A tyrosine on one of the target's helices marked this binding site, with a leucine beside it and charged side chains nearby. The target was a type II toxin-antitoxin system RelE/ParE family toxin from Capnocytophaga canimorsus, possibly just one domain of it, and the binder was an 82-residue helical minibinder. All structures and binding outcomes here were computed rather than measured.

Target sequence: MSRLVVWTRIAENELYNSLDYWMKHNKSSVYSNKVFSSVQANLKLLIKNPYLGSPFRYAGVRRFTIMKRFSLYYYFDDDYLYIVHFWDNSRDLENF

Starting binder: MSLREKFSKIDDELEELGVLPDDYEEYIDELQDFIFELQEEVEKTGEPASEEQLEKLEEQMEKYADKLEEVVKKAREKKAKQ

Computed backbone of the complex, before any changes:
């Protein structure tokens, strides 16, 4: 059974902001295109097996890491997978 | 019982018993290691995961669910002895 993916406005903005950051940082779209493609490929895994992400703080919220760097935060029901945050873990470390 | 139903039941029982992810972190880490290896293979080819890779993933998910059921069983036994 496959679910439909729904992005919150916050999560969608976080994704695009991250893609834009890496495009400007690298002066190239190559890495950002790779990130976008990886997100889409991994969402196909999650809609089939939403329990692949690990439980996270809030009840029902799970975290799934992509490219060992980016985290998708989501919850789900039988029909939908709801992406509520997209986070670039490496930028927190770099800005620290 | 489907894998989805099995995990839903496990999640409810772990919450009821107050078992936290830290208490079974090694099983979470094992599954995540397998997932990272699969992700690297898919990223290298640029193609979607094959049916064989998805079958192996489901086998790993079943093993993970079995280990979590043992965590639930042990937590219930501990509570019953109190």
């Amino acid at each position: 059974m496959s679910r439909l993916v729904v992005w919150t406005r916050i999560a969608e903005n976080e994704l695009y902001n991250s893609l834009d950051y890496w495009m400007k940082h690298n002066k190239s779209s190559v890495y950002s295109n790779k990130v976008f493609s990886s997100v889409q490929a991994n969402l196909k895994l999650l809609i089939k097996n939403p329990y692949l992400g690990s439980p996270f703080r809030y009840a029902g919220v799970r975290r799934f890491t992509i490219m060992k760097r980016f985290s998708l935060y989501y919850y789900f029901d039988d029909d939908y997978l709801y992406i509520v945050h997209f986070w670039d873990n490496s930028r927190d470390l770099e800005n620290f | 019982m489907s894998l989805r139903e099995k995990f839903s039941k496990i999640d409810d029982e772990l919450e009821e018993l107050g078992v936290l992810p830290d208490d079974y972190e090694e099983y979470i880490d094992e599954l995540q290691d397998f997932i990272f290896e699969l992700q690297e293979e898919v990223e290298k080819t640029g193609e979607p995961a094959s049916e064989e890779q998805l079958e192996k993933l489901e086998e790993q998910m079943e093993k993970y669910a079995d280990k979590l059921e043992e965590v639930v069983k042990k937590a219930r036994e501990k509570k019953a002895k109190q």

That tyrosine was Tyr51. In the starting model, the binder's Phe7 and Met61 rested against it, while Ile35, Leu57 and Met61 covered the target's Leu52. Each design added substitutions to the incumbent, the best binder so far, and was compared with it.

## Design 1: positions 11 and 61

The binder bearing Asp11Tyr and Met61Gln was predicted to underperform the incumbent. Asp11, on helix 1, had formed a salt bridge with the target's Arg62, and Met61, on helix 3, had covered its Tyr51 and Leu52. No reliable pose emerged, and either the lost charge or the more polar glutamine could have been responsible.

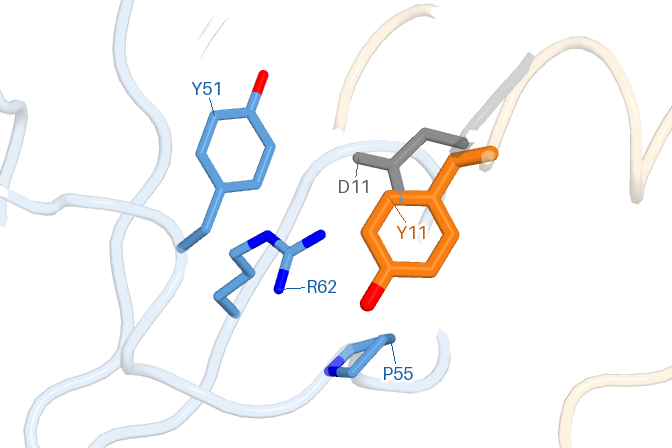
Asp11Tyr overlaid on the earlier pose near Tyr51, Pro55 and Arg62, with the old side chain gray, the new one orange and target residues blue. Here and below, any dashes link polar atoms that lie close in one sampled model; the discussion ignores those that don't recur across predictions.

## Design 2: positions 54, 58 and 61

Leu54Phe, Glu58Gln and Met61His, all on helix 3, diminished predicted binding. The binder's Leu54 had only grazed the target's Leu45 and Lys48, and Glu58 had no stable partner. The variant's placement was uncertain, but histidine may have suited Tyr51 and Leu52 less well than flexible, oily methionine.

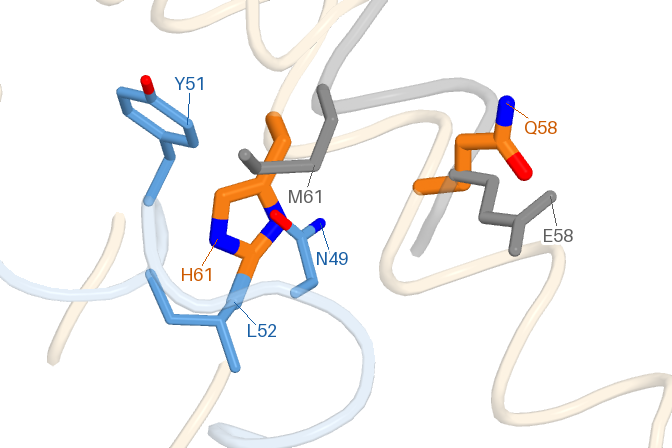
Met61His and Glu58Gln near the target's Asn49, Tyr51 and Leu52.

## Design 3: positions 4 and 39

With Arg4Ala and Gln39Lys in place, the modelled binder plausibly bound worse. Alanine removed a positive charge near the target's Arg3, seemingly a relief. However, Gln39 on helix 2 had hydrogen-bonded to the target's Asn42 and the backbone of Thr65. An amide both donates and accepts hydrogen bonds, whereas lysine only donates, which might explain why no pose settled.

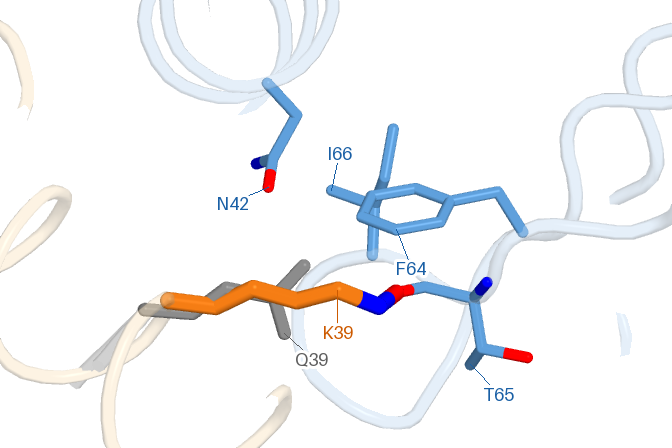
Gln39Lys among the target's Asn42, Phe64, Thr65 and Ile66.

## Design 4: positions 36 and 43

My read on Phe36Tyr with Glu43Leu was a probable loss in predicted affinity. On helix 2, Phe36 had lain against the target's Thr65 and Lys68, while Glu43 brushed its Ser38 and Met67. The pair added a hydroxyl and removed a negative charge, but without a trustworthy pose neither could be singled out.

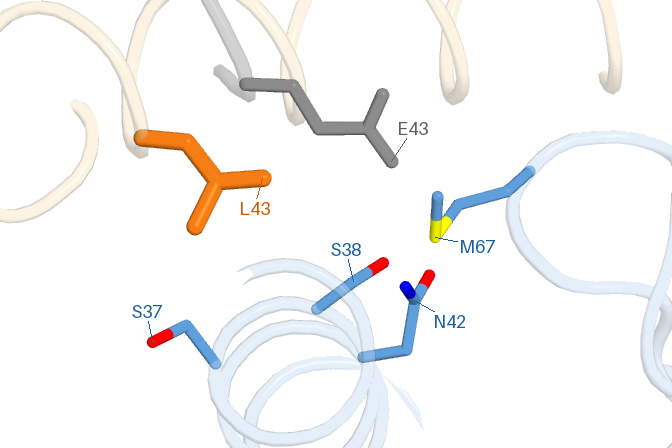
Glu43Leu near the target's Ser37, Ser38, Asn42 and Met67.

## Design 5: positions 7, 35 and 38

Computed affinity following Phe7Ala, Ile35Leu and Leu38Trp turned out lower. Alanine removed the ring that had met the target's Tyr51, leucine reshaped the side chain against its Leu52 and Phe64, and tryptophan added bulk where the binder had no lasting contact. Any of these might have upset the fit, which could no longer be modelled reliably.

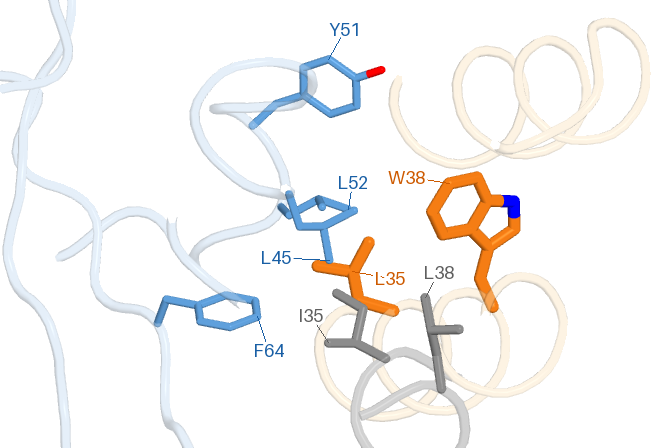
Ile35Leu and Leu38Trp near the target's Leu45, Tyr51, Leu52 and Phe64.

## Design 6: positions 11 and 49

The binder carrying Asp11Glu and Ala49Leu was predicted to perform much like the incumbent. Glu11 kept the salt bridge to the target's Arg62 and also reached Tyr51 and Pro55. Leu49, in a binder loop, turned a glancing touch on the target's Leu45 into real packing, and Arg4 now met Tyr51. The extra contacts brought no clear benefit, and neither substitution was kept.

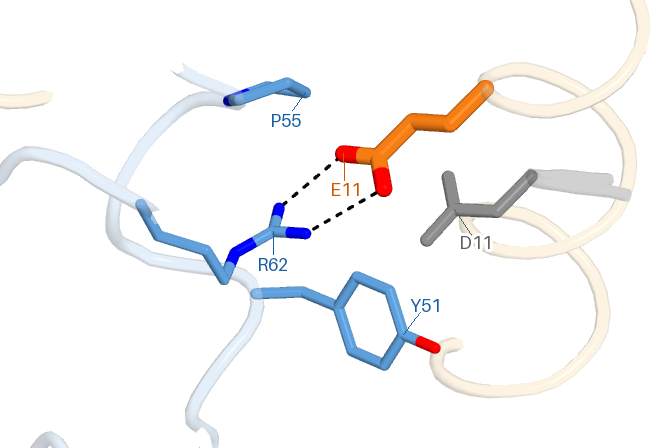
Asp11Glu beside the target's Tyr51, Pro55 and Arg62.

## Design 7: positions 4 and 43

Arg4Met with Glu43Lys weakened modelled binding. Methionine removed the like-charge pairing with the target's Arg3, while lysine reversed the charge near its Ser38 and Met67. No dependable pose resulted. Perhaps a positive charge was unwelcome so close to the target's Lys34.

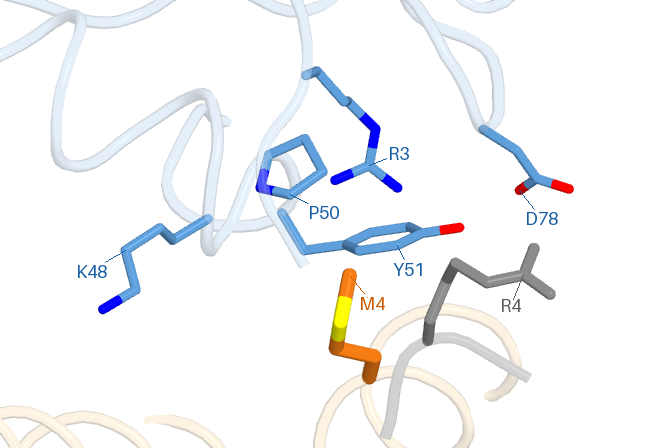
Arg4Met near the target's Arg3, Lys48, Pro50, Tyr51 and Asp78.

## Design 8: positions 7 and 32

Given Phe7Tyr and Gln32Leu, the binder was expected to hold the target less well. Tyrosine preserved the ring that had faced the target's Tyr51, but leucine could not replace Gln32's hydrogen bond from helix 2 to the backbone of Leu52. Stranding a polar backbone group can be costly, though the uncertain pose left that an inference.

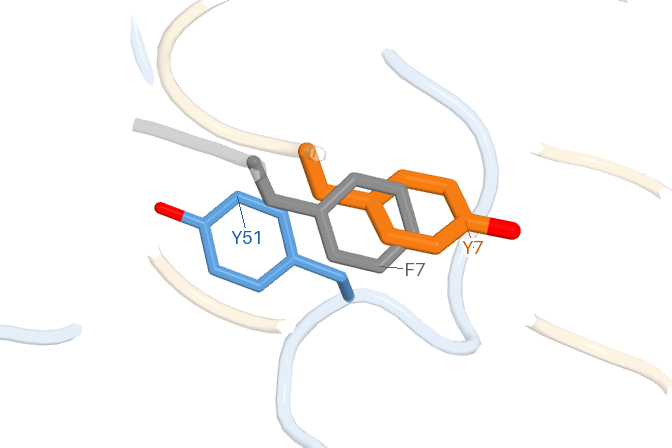
Phe7Tyr beside the target's Tyr51.

## Design 9: positions 36 and 60

I read Phe36Tyr with Gln60Lys as a likely drop in computed affinity. Phe36 had contacted the target's Thr65 and Lys68, whereas Gln60 on helix 3 had no regular partner. The variant lacked a convincing pose, and the contacts did not explain why.

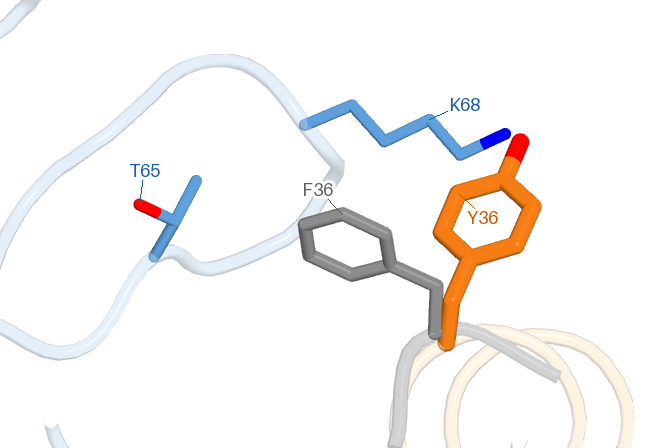
Phe36Tyr overlaid on the earlier pose beside the target's Thr65 and Lys68.

## Design 10: positions 4 and 43

Predicted affinity after Arg4Met and Glu43Asp came out higher, and this became the incumbent. Met4 nestled against the target's Pro50 and Tyr51, free of the like charge at Arg3, while Asp43 made no persistent contact. Design 7 differed only in having lysine at 43, so in this setting aspartate was preferred, possibly for its charge.

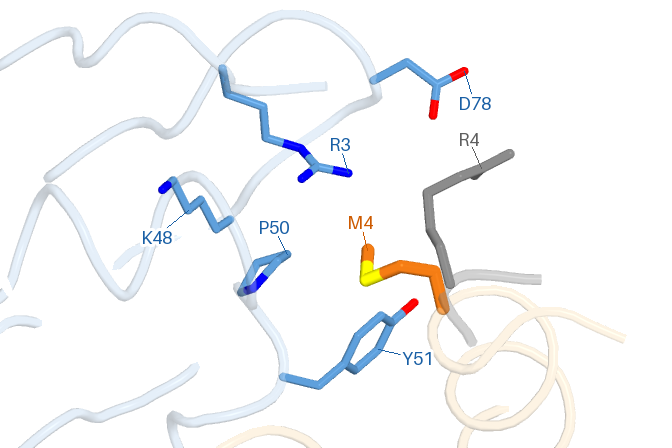
Arg4Met among the target's Arg3, Lys48, Pro50, Tyr51 and Asp78.

## Design 11: positions 21 and 32

The binder bearing Pro21Gln and Gln32Leu fell far short of the incumbent in the prediction, with no settled pose. Pro21, on helix 2, had rested on the target's Pro55, and glutamine replaced that rigid ring with a flexible polar chain. Gln32Leu had now appeared in two losses, though never alone.

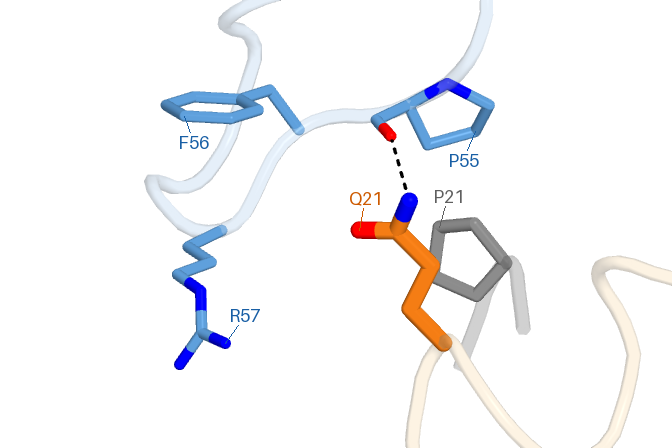
Pro21Gln near the target's Pro55, Phe56 and Arg57.

## Design 12: positions 4 and 36

Met4Glu and Phe36Tyr greatly enhanced predicted binding, and both were carried forward. Glu4 gave up methionine's contact with the target's Pro50 but kept Tyr51 and formed a salt bridge with Arg3, despite lying near the negative Asp78. Tyr36 lay against Thr65 and Lys68, where the incumbent's phenylalanine had met Met67 and Lys68. The salt bridge was an appealing explanation, especially as Phe36Tyr had featured in two losses, but neither substitution was isolated.

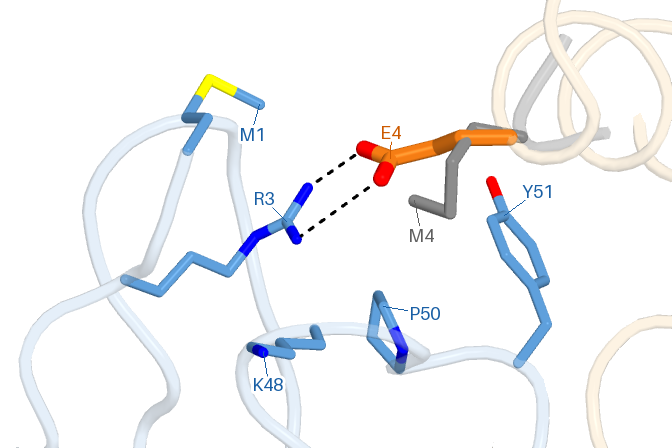
Met4Glu near the target's Met1, Arg3, Lys48, Pro50 and Tyr51.

## Design 13: positions 7 and 43

With Phe7Tyr and Asp43Glu, the modelled binder plausibly bound about the same, so the incumbent stayed. Tyr7 still met the target's Tyr51, and Glu43 kept a hydrogen bond to Ser38 that Asp43 had acquired in the incumbent. The binder's Leu38 and Met61 picked up the target's Leu45 and Asn49 respectively, while Tyr36 lost Thr65. Both conservative swaps seemed tolerated.

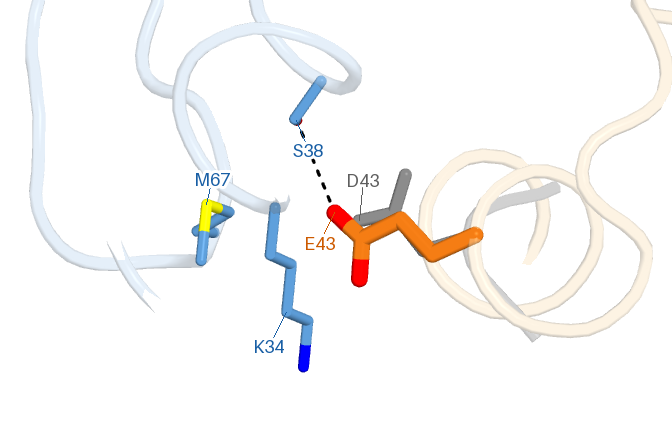
Asp43Glu beside the target's Lys34, Ser38 and Met67.

## Design 14: positions 11 and 43

My reading of Asp11Thr with Asp43Asn was a steep loss in predicted affinity. Asp11 had touched the target's Tyr51 and paired with Arg62, and Asp43 had bonded to Ser38. No credible pose remained. Asparagine can still hydrogen-bond but threonine cannot form a salt bridge, making position 11 my stronger suspect.

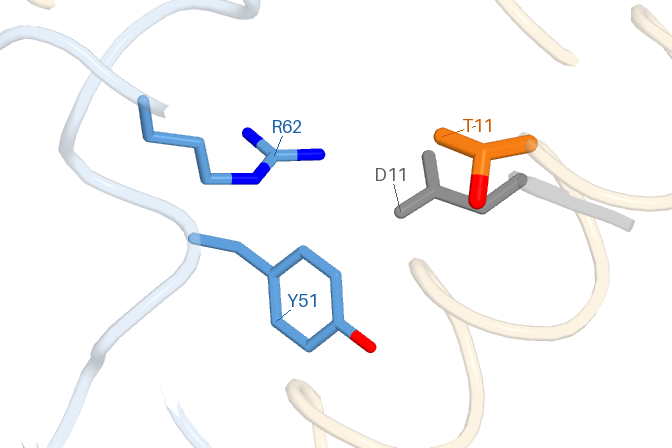
Asp11Thr overlaid on the earlier pose near the target's Tyr51 and Arg62.

## Design 15: positions 11, 36 and 61

Modelled affinity following Asp11Met, Tyr36Phe and Met61Tyr was far lower. The substitutions removed the charge facing the target's Arg62, took the hydroxyl off the ring by Thr65 and Lys68, and put a stiff ring against Tyr51 and Leu52. As with the earlier uncharged residues at 11, the binder could not be placed reliably, though all three changes might have contributed.

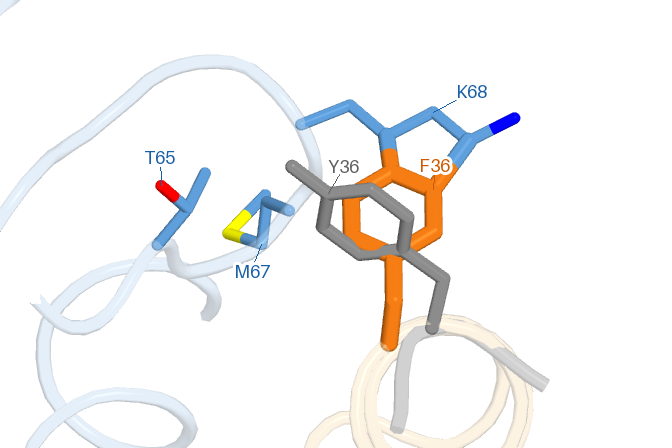
Tyr36Phe beside the target's Thr65, Met67 and Lys68.

## Design 16: positions 25, 43 and 61

The binder with Glu25Thr, Asp43Arg and Met61Phe was computed to trail the incumbent badly, its pose unresolved. Glu25, on helix 2, had no consistent contact. Arginine replaced the acid bonded to the target's Ser38, and phenylalanine replaced the methionine on Tyr51 and Leu52. Even a hydrophobic residue at 61 had now accompanied a loss, hinting that shape mattered there.

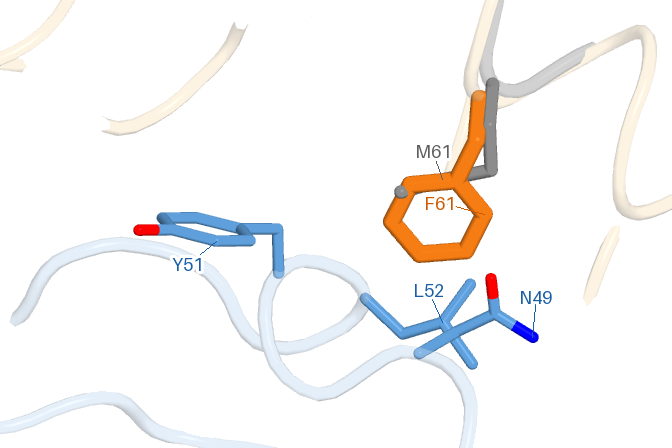
Met61Phe overlaid on the earlier pose near the target's Asn49, Tyr51 and Leu52.

## Design 17: positions 24 and 43

Tyr24Ala and Asp43Tyr sharply reduced expected binding and left the pose in doubt. Tyr24, on helix 2, had only skimmed the target's Pro55, although so large a ring may have supported the binder's own fold. Tyrosine at 43 replaced Ser38's hydrogen-bonding partner. The contacts could not apportion the loss.

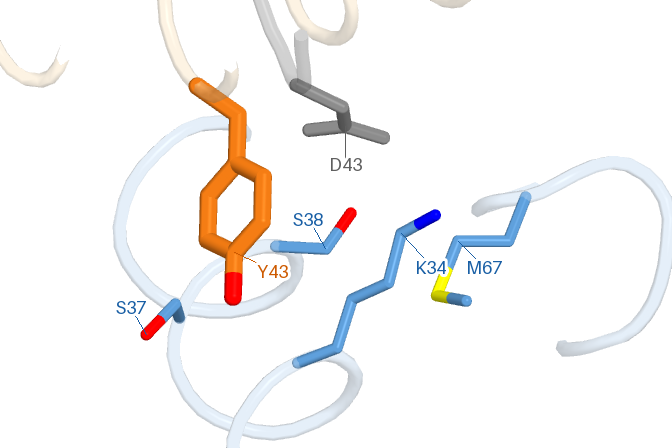
Asp43Tyr near the target's Lys34, Ser37, Ser38 and Met67.

## Design 18: positions 7, 25 and 43

With Phe7Leu, Glu25Arg and Asp43Trp in place, the binder was predicted to bind better and became the incumbent. Leu7 still met the target's Tyr51, and Arg25 stayed without a stable partner. Trp43 traded the hydrogen bond with Ser38 for broad packing across the target's Tyr31, Lys34, Val35, Ser38 and Met67, plus a backbone hydrogen bond with Lys34. Glu4 also reached Pro50, while Gln39 gained packing on Ile66 and a hydrogen bond to Met67's backbone. The broad indole ring was the likeliest contributor, though it was not tested alone.

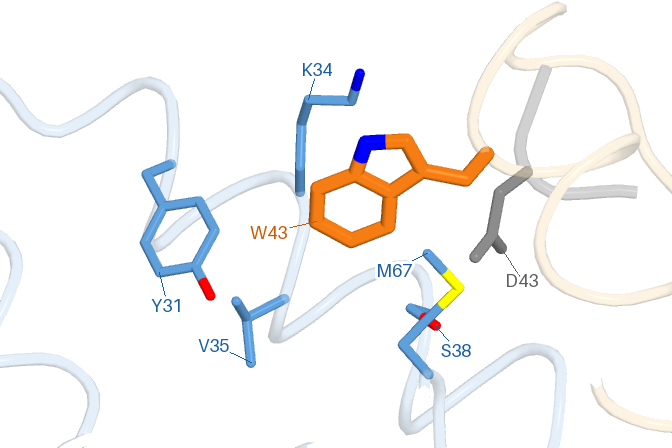
Asp43Trp among the target's Tyr31, Lys34, Val35, Ser38 and Met67.

## What the predictions favored

Design 18 was the best overall, with a confidently modelled interface and predicted binding far better than the start's. Its net substitutions were Arg4Glu, Phe7Leu, Glu25Arg, Phe36Tyr and Glu43Trp.

Final binder: MSLEEKLSKIDDELEELGVLPDDYREYIDELQDFIYELQEEVWKTGEPASEEQLEKLEEQMEKYADKLEEVVKKAREKKAKQ

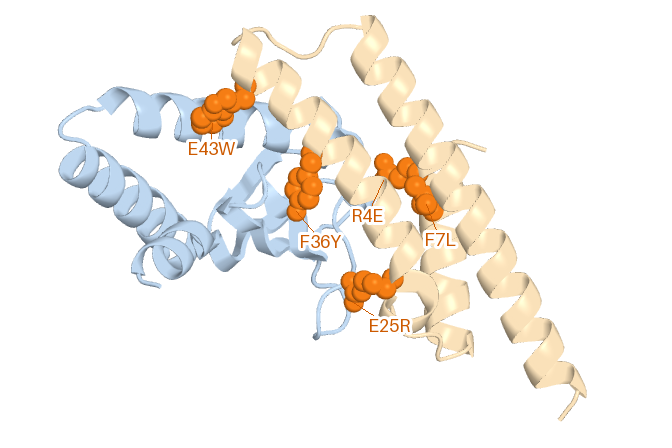
The final complex, with the target pale blue, the binder pale orange and side chains that differ from the start shown as orange spheres.

The predictions favored hydrophobic cover for the target's Tyr51, Leu52 and Phe64, supplied by the binder's Ile35, Leu57, Met61 and a leucine or aromatic residue at 7. The binder's Pro21 and Ile28 extended that cover to the target's Pro55 and Ser54. On helix 1, they favored acids facing the target's arginines: glutamate at 4 for Arg3, and aspartate or glutamate at 11 for Arg62. Along helix 2, they favored a ring at 36 against Lys68, glutamine's amide at 39 for Asn42 and the nearby backbone, and tryptophan at 43 across the patch around Val35 and Met67. An acid at 43 also served, but the design with tyrosine there fared poorly.

Because substitutions always came in groups, the warnings were tentative. The predictions argued against removing the charge at 11, placing lysine or arginine at 43, and replacing Met61, Gln39 or Gln32, although the last of these no longer showed its hydrogen bond in the final model.